Changing a minibinder against a DUF1329 protein, step by step

The target was a DUF1329 domain-containing protein from Myxococcota, and the sequence used may cover just one domain of it.

Target sequence: MEKSVHASPANAAHPFAGVRFEDVIHMPKGELDRVMEVGATPARDALAGWEFKGYNPPVFARVLGFQKFIKGFFVDGGGKLAGYNLFVERPRGGPKAPWVPKKGGGAETRHGFYDVETPRGRYADYPNAVLLNYGSGRNAALNPEARIRDFLVQVDPANPDLYLGKAFLDLGVGRVFSNFFVLERLHPAPTR

Starting binder, 86 residues: MKTEEEKSEEFYELLVKLIRADRNGEDTDEYEDALRDFFKDLKESGEDPEELLYDGLSMAAAELDDFDDDDEFFMLYLGLLDKFKN

Computed backbone of the complex, before any changes:
């Protein structure tokens, strides 16, 4: 006796299933906004203990020298998920060239620290995201980086290595959209 | 000796070349190097960069049709000015 089983329409692939780093860095803003709306919530365990290569697609980031960067995530002594940024050497070749952290990428070179938070209040635009809050006290209050707020989503629910960020500058009475950025898993964060 | 207008045009041309090369997947190293040298020379000259950079960006925006979004143009302009302050 033979049974026919048909996949229902509910088994349709996620809109961004199979999307790669090189696809995301070329997406127009409308597509990137859709990724932010339907992306999966990053898992804490997928972020903690890892460094990710980062890329700012807008041309102004290339002109200003911050097109490439590294983000790292760690669990602090209180059990909170947090992170940092590393400056990257500017080798030739753009996104096809390696991400080489300046001065070896040791802990003393880390900057732009943030807490990883559940979006809420005035930052509840993407309830599916996590919020990278640079203003939670890990940076000096006068450090311009303390004003950064990033939403972060996982692009493809089946791919825990690829993320999209949407960055804002918090001005207190309002905020200004800055840019999108893309993260891809690079290597385990160095312990030292 | 280059005028402010000539420098503004040089900036505009390098920026357009960089952006077009990037869009086409071409090597951008030459234009990035030239822009880096241009900014270094401008900073060392002691000239006020404000109008020069604004004019060059405006010409690039008009040619590339990329900076229709005022926020992107403004962020780039402010970023460039901050670079000269630091």
């Amino acid at each position: 006796m033979e049974k026919s089983v048909h996949a229902s329409p509910a088994n349709a692939a996620h809109p961004f299933a199979g999307v790669r780093f090189e696809d995301v860095i070329h997406m127009p803003k409308g597509e990137l906004d859709r990724v932010m709306e339907v992306g999966a919530t990053p898992a804490r365990d997928a972020l903690a203990g890892w460094e990710f290569k980062g890329y700012n697609p807008p041309v102004f980031a290339r002109v200003l020298g911050f097109q490439k960067f590294i983000k790292g995530f760690f669990v602090d002594g209180g059990g909170k998920l947090a992170g940092y940024n590393l400056f990257v050497e500017r080798p030739r070749g753009g996104p096809k060239a390696p991400w080489v952290p300046k001065k070896g990428g040791g802990a003393e070179t880390r900057h732009g620290f943030y807490d990883v938070e559940t979006p809420r209040g005035r930052y509840a635009d993407y309830p599916n995201a996590v919020l990278l809050n640079y203003g939670s006290g890990r940076n000096a209050a006068l450090n311009p980086e303390a004003r950064i707020r990033d939403f972060l989503v996982q692009v493809d629910p089946a791919n825990p290595d690829l993320y999209l960020g949407k960055a804002f500058l918090d001005l207190g009475v309002g905020r200004v959209f800055s840019n999108f950025f893309v993260l891809e898993r690079l290597h385990p964060a160095p312990t030292r | 000796m280059k005028t402010e207008e000539e420098k503004s045009e040089e900036f505009y041309e390098l920026l357009v070349k960089l952006i077009r090369a990037d869009r086409n997947g071409e090597d951008t190293d030459e234009y990035e190097d030239a822009l880096r040298d241009f900014f270094k020379d401008l900073k060392e000259s002691g000239e006020d960069p404000e109008e020069l950079l604004y004019d060059g960006l405006s010409m690039a925006a008009a040619e590339l049709d990329d900076f229709d979004d005022d926020d992107e143009f403004f962020m780039l302009y402010l970023g460039l000015l901050d670079k000269f302050k630091n």

The site combined a helical, largely hydrophobic patch (V59, F60, R62, V63 and L64) with strand residues L169 and R175 to S178. Target K29 in a helix, and F66, R90 and R92 in loops, completed it.

Every structure and outcome here is a model's prediction, not an experimental result. A script chose the mutations, and each step was built on and compared with the best design so far, called the reference. The first reference was the starting binder, a helical protein that the model could not place on the target with confidence.

Step 1 was D29N+D33K+F67M, which our model estimated to diminish binding. It removed two negative charges from binder helix 2, added a positive one and swapped a loop aromatic for methionine. Neither design had a reliable placement, so contacts could not explain the drop.

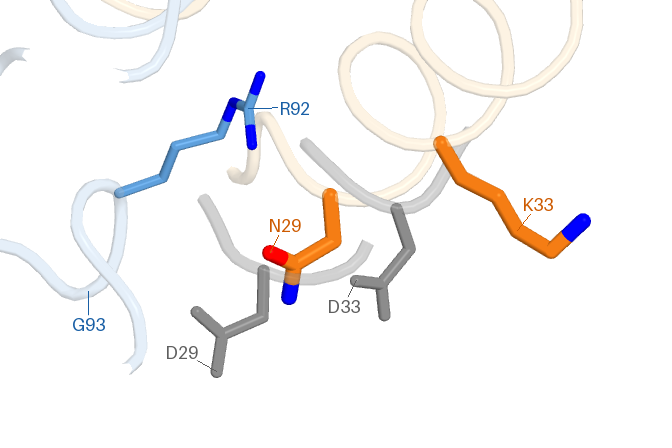
Binder D29N and D33K with target R92 and G93, showing old side chains in gray, new ones in orange and target residues in blue. These views use one predicted model apiece and draw its polar contacts as dashes; the text counts only contacts that most of the models share.

Step 2 was R36T, and in silico its affinity was on par with the reference. A long, positive side chain in binder helix 2 became short and neutral, but the pose remained uncertain and the mutation was not kept.

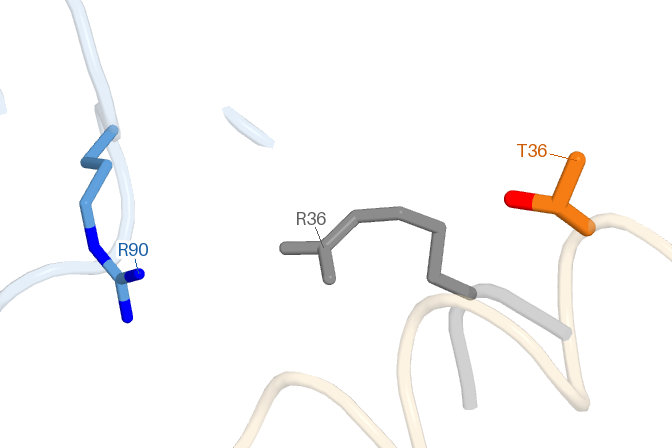
Binder R36T with target R90.

Step 3 was D33E+D69E+L80Y, and predicted binding strength was lower than for the reference. Two binder acids grew longer, and a helix 4 leucine became a bulky aromatic. With no dependable pose, the loss could not be traced to any one change.

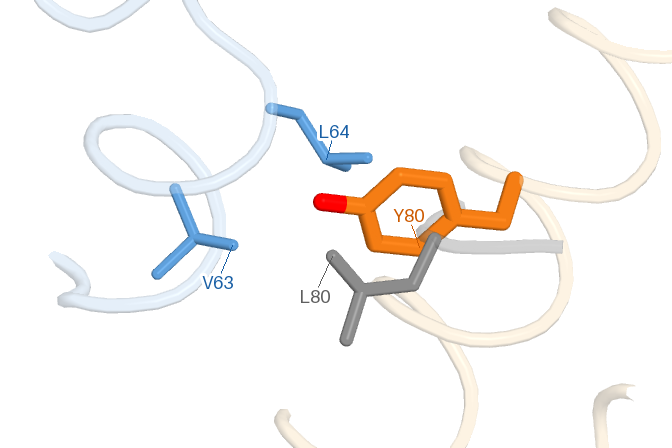
Binder L80Y with target V63 and L64.

Step 4 was L18W, and the computed verdict was reduced binding. Tryptophan needs much more room than leucine and may have fitted poorly on binder helix 1, though there was still no trustworthy interface to check.

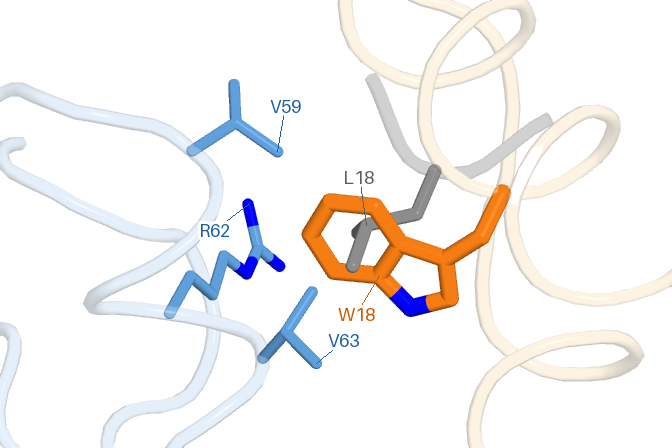
Binder L18W with target V59, R62 and V63.

Step 5 was K85F, which was predicted to leave complex formation about the same. An aromatic near the end of binder helix 4 did not settle the pose, and the starting design remained the reference.

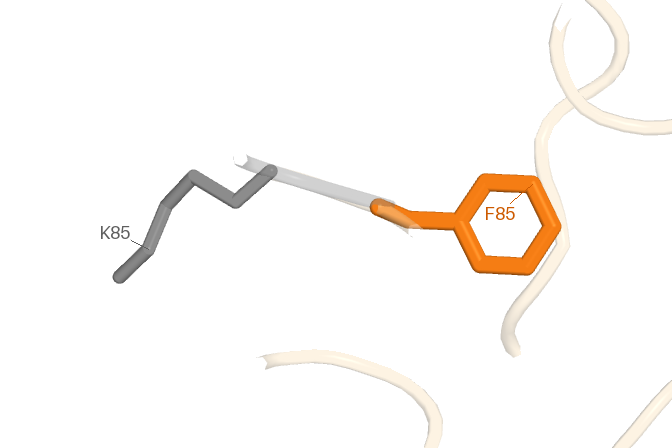
Binder K85F, with the old binder laid onto the new pose and no target residue close enough to draw.

Step 6 was L15M+G79N+K83Y, which our model estimated to boost binding greatly. The binder now sat in a defined position. Its M15, in helix 1, packed against target F60, while in helix 4 its N79 met target F66 and its Y83 rested on target L64.

Flexible methionine can mold itself around a ring, asparagine offers a side chain where glycine has none, and tyrosine is a more natural partner for leucine than charged lysine is. Any of these may have helped, but they arrived together, so the credit was shared. This design became the reference.

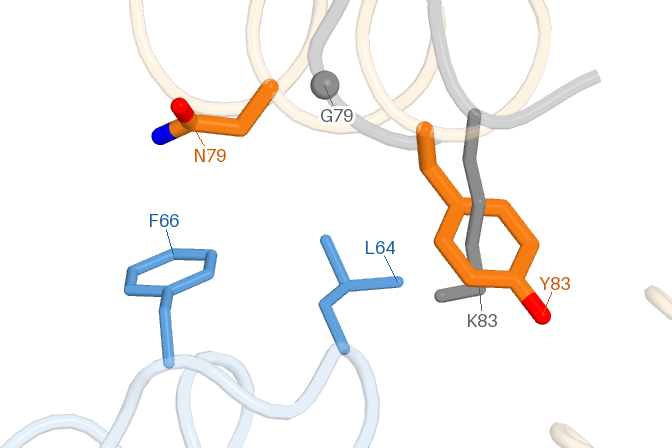
Binder K83Y and G79N with target L64 and F66.

Step 7 was I19V, and in silico affinity declined. Neither side chain at this helix 1 position held a steady target contact, yet binder F39 and L80 lost target F60, and binder Y83 lost target L64. A new contact between binder R36 and target R92 did not compensate. The missing methyl group may have supported the surrounding hydrophobic packing.

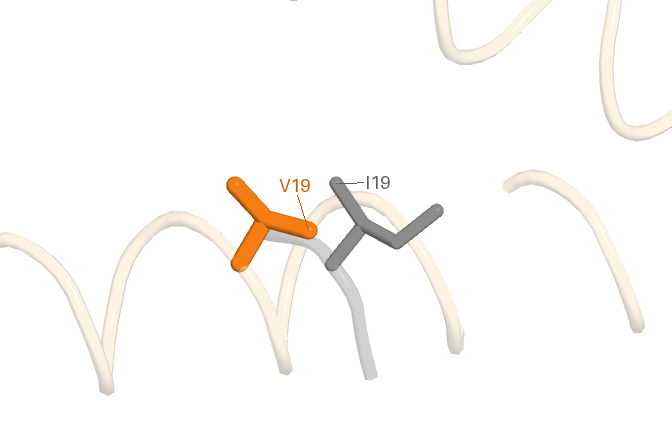
Binder I19V, with no target residue close enough to draw.

Step 8 was I19T+F67I+L80I, and predicted binding strength was about level with the reference. Binder positions 19 and 67 had no lasting target contact before or after. At binder position 80, leucine had packed against target F60, whereas isoleucine only grazed target L64. Threonine is also smaller than isoleucine, so either shrinking position 19 was not always costly or another mutation offset it. The set was not kept.

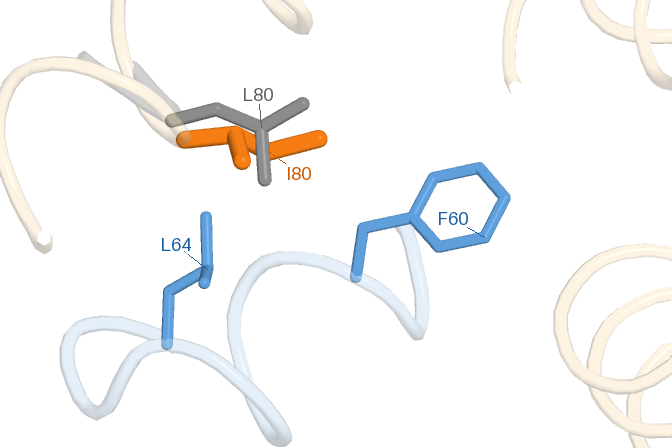
Binder L80I with target F60 and L64.

Step 9 was E32Q+L35W+L76M, and the computed verdict was sharply reduced binding, with no reliable pose left. In helix 2, binder E32 had lain against target R62 and V63 and formed a salt bridge with R62, which neutral glutamine cannot do. Binder L35 had brushed target F60 and V63, and binder L76, in helix 4, had packed on F60. Lost charge, crowding by tryptophan and altered packing were all plausible causes.

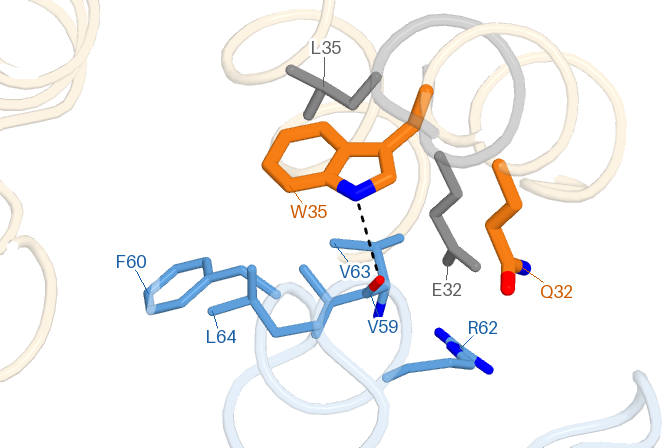
Binder E32Q and L35W with target V59, F60, R62, V63 and L64.

Step 10 was D22E+F39V+E72T, which was predicted to strongly disfavor complex formation. Binder D22 had touched target V59, binder F39 had covered target F60 and L64, and binder E72 had formed a salt bridge with target K29. Valine has far less reach than phenylalanine, and threonine has no charge to offer a lysine. Weakening both kinds of contact at once may explain why the pose became uncertain.

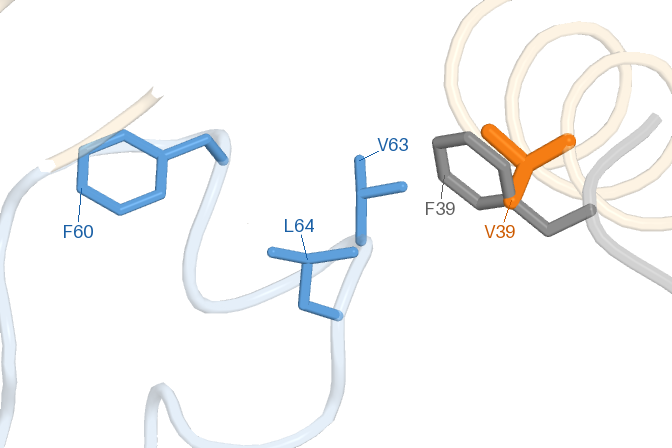
Binder F39V with target F60, V63 and L64.

Step 11 was L18V, which our model estimated to diminish binding. Valine still reached target V59, as leucine had, but binder F39 and L80 both came away from target F60. Keeping the local contact was evidently not enough. Tryptophan had also fared worse here, albeit in the starting design, suggesting that leucine was a good size for this spot.

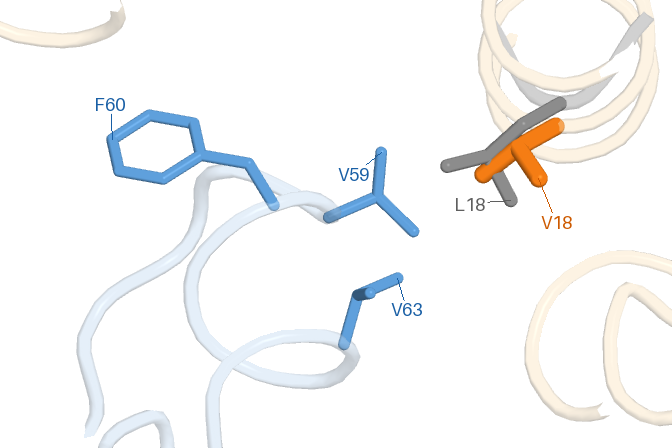
Binder L18V with target V59, F60 and V63.

Step 12 was E32Q+L35V+Y83E, and in silico affinity fell steeply, with the model no longer sure of the pose. The binder again gave up the charge that paired with target R62, and its side chain beside target F60 and V63 shrank. Glutamate also replaced the binder ring that had rested on target L64, a poor trade chemically, since burying a charge against leucine is costly. The individual effects could not be separated.

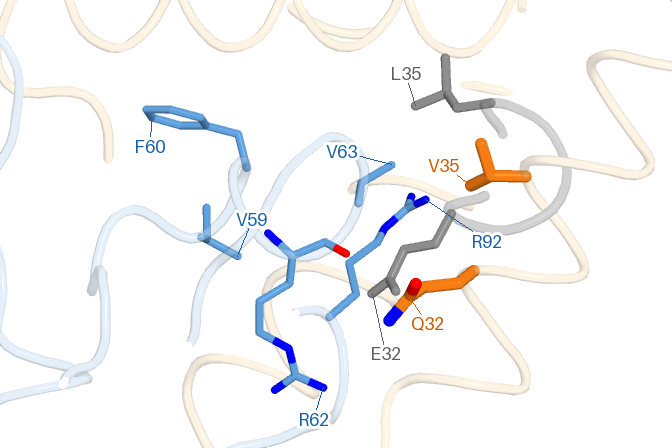
Binder E32Q and L35V with target V59, F60, R62, V63 and R92.

Step 13 was M15L+I19H+Y83F, and predicted binding strength was lower than for the reference. Binder L15 still met target F60, binder F83 still met target L64, and H19 had no steady target contact. The losses came elsewhere: binder F39 left target F60, and binder D71 lost its hydrogen bond to the backbone of target F177. As in steps 7 and 11, a change in helix 1 came with looser packing on F60, though here the other mutations clouded the cause.

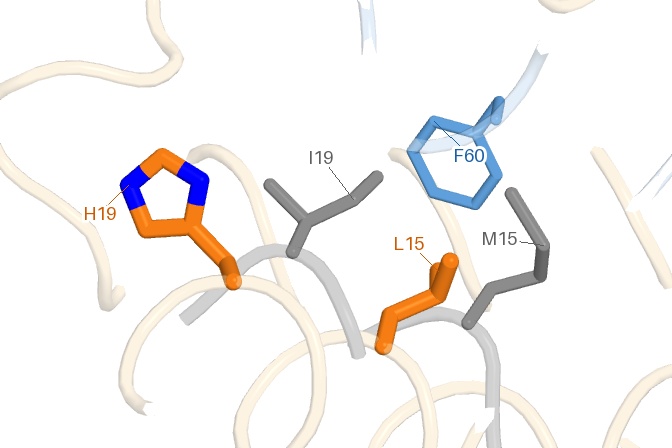
Binder M15L and I19H with target F60.

Step 14 was E32A+D33N+D71Y, and the computed verdict was much weaker binding, without a dependable placement. Binder E32 and D33 had formed salt bridges with target R62 and R92, respectively. Binder D71, in helix 4, had sat against target V176 and F177 and hydrogen bonded to the F177 backbone. The replacements could form neither salt bridge, and tyrosine was probably too large to reproduce aspartate's close approach to the strand.

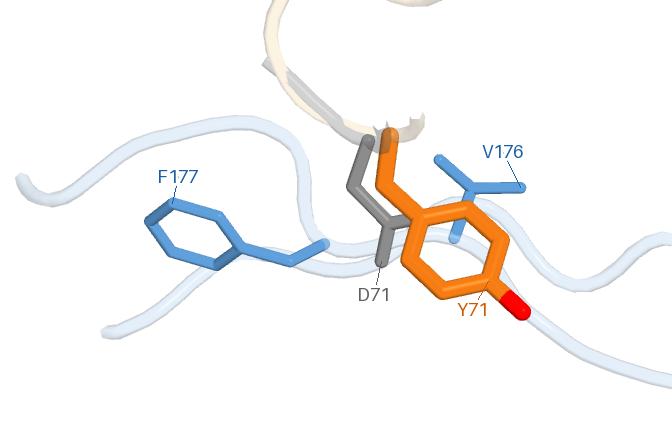
Binder D71Y with target V176 and F177, the variant laid onto the earlier design's pose.

Step 15 was V16T+M75D+L78R, which was predicted to work heavily against complex formation. Binder M75 had stretched from helix 4 across target L169, V176 and S178, a mostly nonpolar surface ill suited to a short, charged aspartate. Binder V16 and L78 had no steady target contacts, but making them polar or charged could have disturbed the binder's own packing. The model could no longer place this variant reliably.

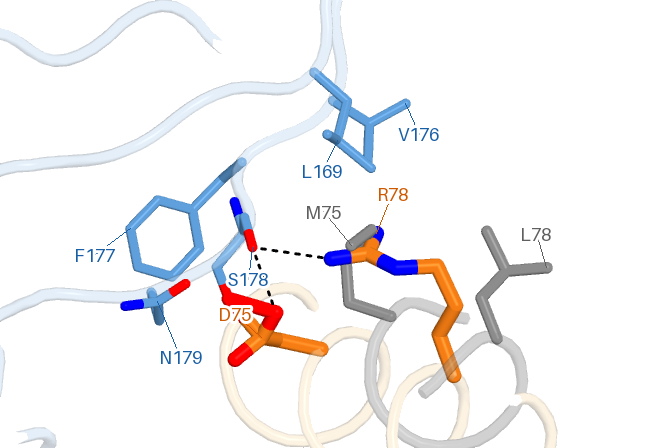
Binder M75D and L78R with target L169, V176, F177, S178 and N179.

Step 16 was D22A+E32H+D69F, which our model estimated to diminish binding severely, again leaving the pose uncertain. It shortened the binder side chain touching target V59 and removed two acids: E32, paired with target R62, and the loop residue D69, paired with target K29. Every replacement of binder E32 had now accompanied a large predicted loss. That pointed to its salt bridge, although E32 was never mutated alone.

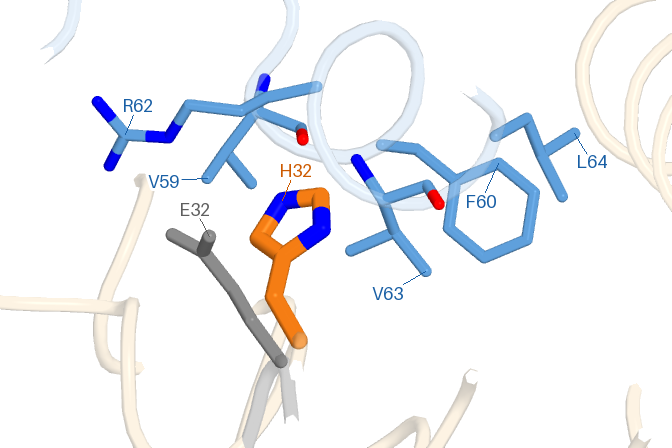
Binder E32H with target V59, F60, R62, V63 and L64, the variant laid onto the earlier design's pose.

Step 17 was Y31H+L57I+L80I, and in silico affinity improved. Binder positions 31 and 57, in helices 2 and 3, made no steady target contact in either form. Binder I80 kept leucine's contact with target F60 and added target L64. Binder L18 and L35 also packed onto F60, and binder D29 gained a salt bridge with target R92.

The binder seemed to close more fully around the hydrophobic patch. However, L80I had also been part of step 8, which brought no gain, so its effect may have depended on the mutations beside it. The whole set passed into the new reference.

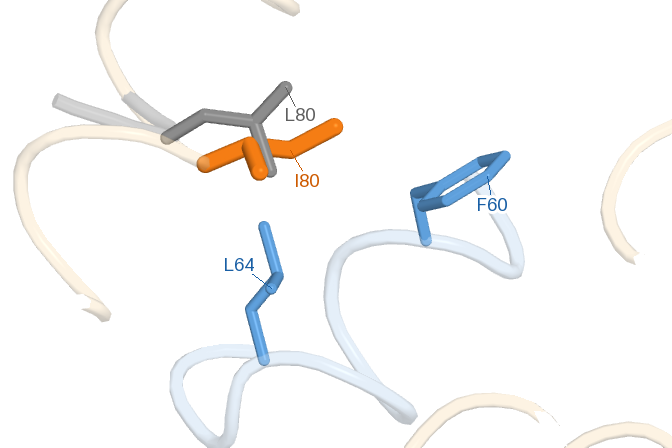
Binder L80I with target F60 and L64.

Step 18 was F84V, and predicted binding strength was higher than for the reference. Neither side chain at this helix 4 position touched the target steadily, and the only shift was that binder F39 lost contact with target V63. The contacts did not explain the gain. The mutation was kept.

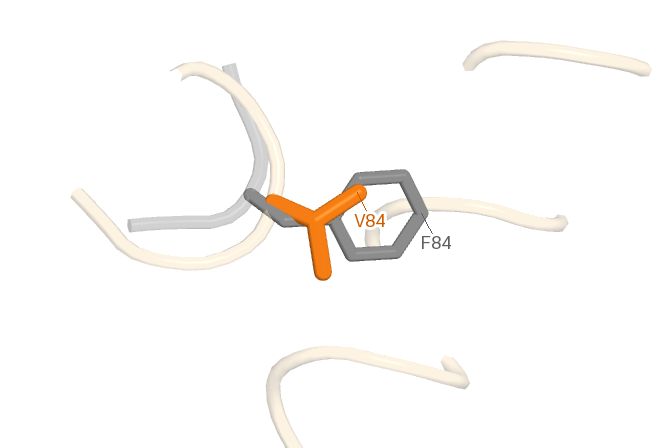
Binder F84V, with no target residue close enough to draw.

That design was the best overall. It carried L15M+Y31H+L57I+G79N+L80I+K83Y+F84V, had a confidently modelled interface, and was predicted to bind far better than the start.

Final binder: MKTEEEKSEEFYELMVKLIRADRNGEDTDEHEDALRDFFKDLKESGEDPEELLYDGISMAAAELDDFDDDDEFFMLYLNILDYVKN

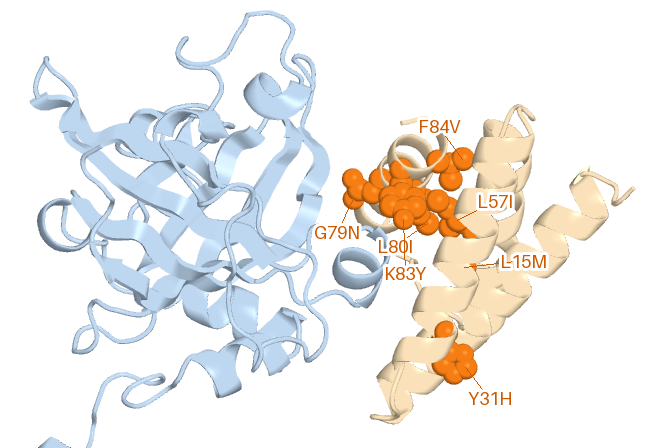
The whole final complex, with the target in pale blue, the binder in pale orange and side chains that differ from the start as orange spheres.

The predictions favored, above all, a close hydrophobic fit around the target's helical patch. Binder M15, L18, I19, L35, L76 and I80 surrounded target F60, while binder F39, I80 and Y83 covered target L64. Medium-sized nonpolar side chains suited the space around F60, with aromatics at binder positions 39 and 83 and asparagine at 79 against target F66. On the strand, binder F74 and M75 supplied nonpolar cover for target V176, and the short acid at binder position 71 hydrogen bonded to the backbone of target F177.

Around that center, the predictions favored acids facing the target's positive charges: binder E32 with target R62, binder D33 with target R92, and binder D69 with target K29. Binder T28 added a hydrogen bond to target R62, and binder R36 bonded to the backbone of target R62 and V63, despite lying near the like charge of target R90.

The predictions argued against valine at binder positions 18 or 19 and tryptophan at 18. More tentatively, because these changes came in groups, they argued against removing the interface acids, shrinking binder F39, or putting a charge at binder positions 75 or 83, where the target offered mostly nonpolar surface.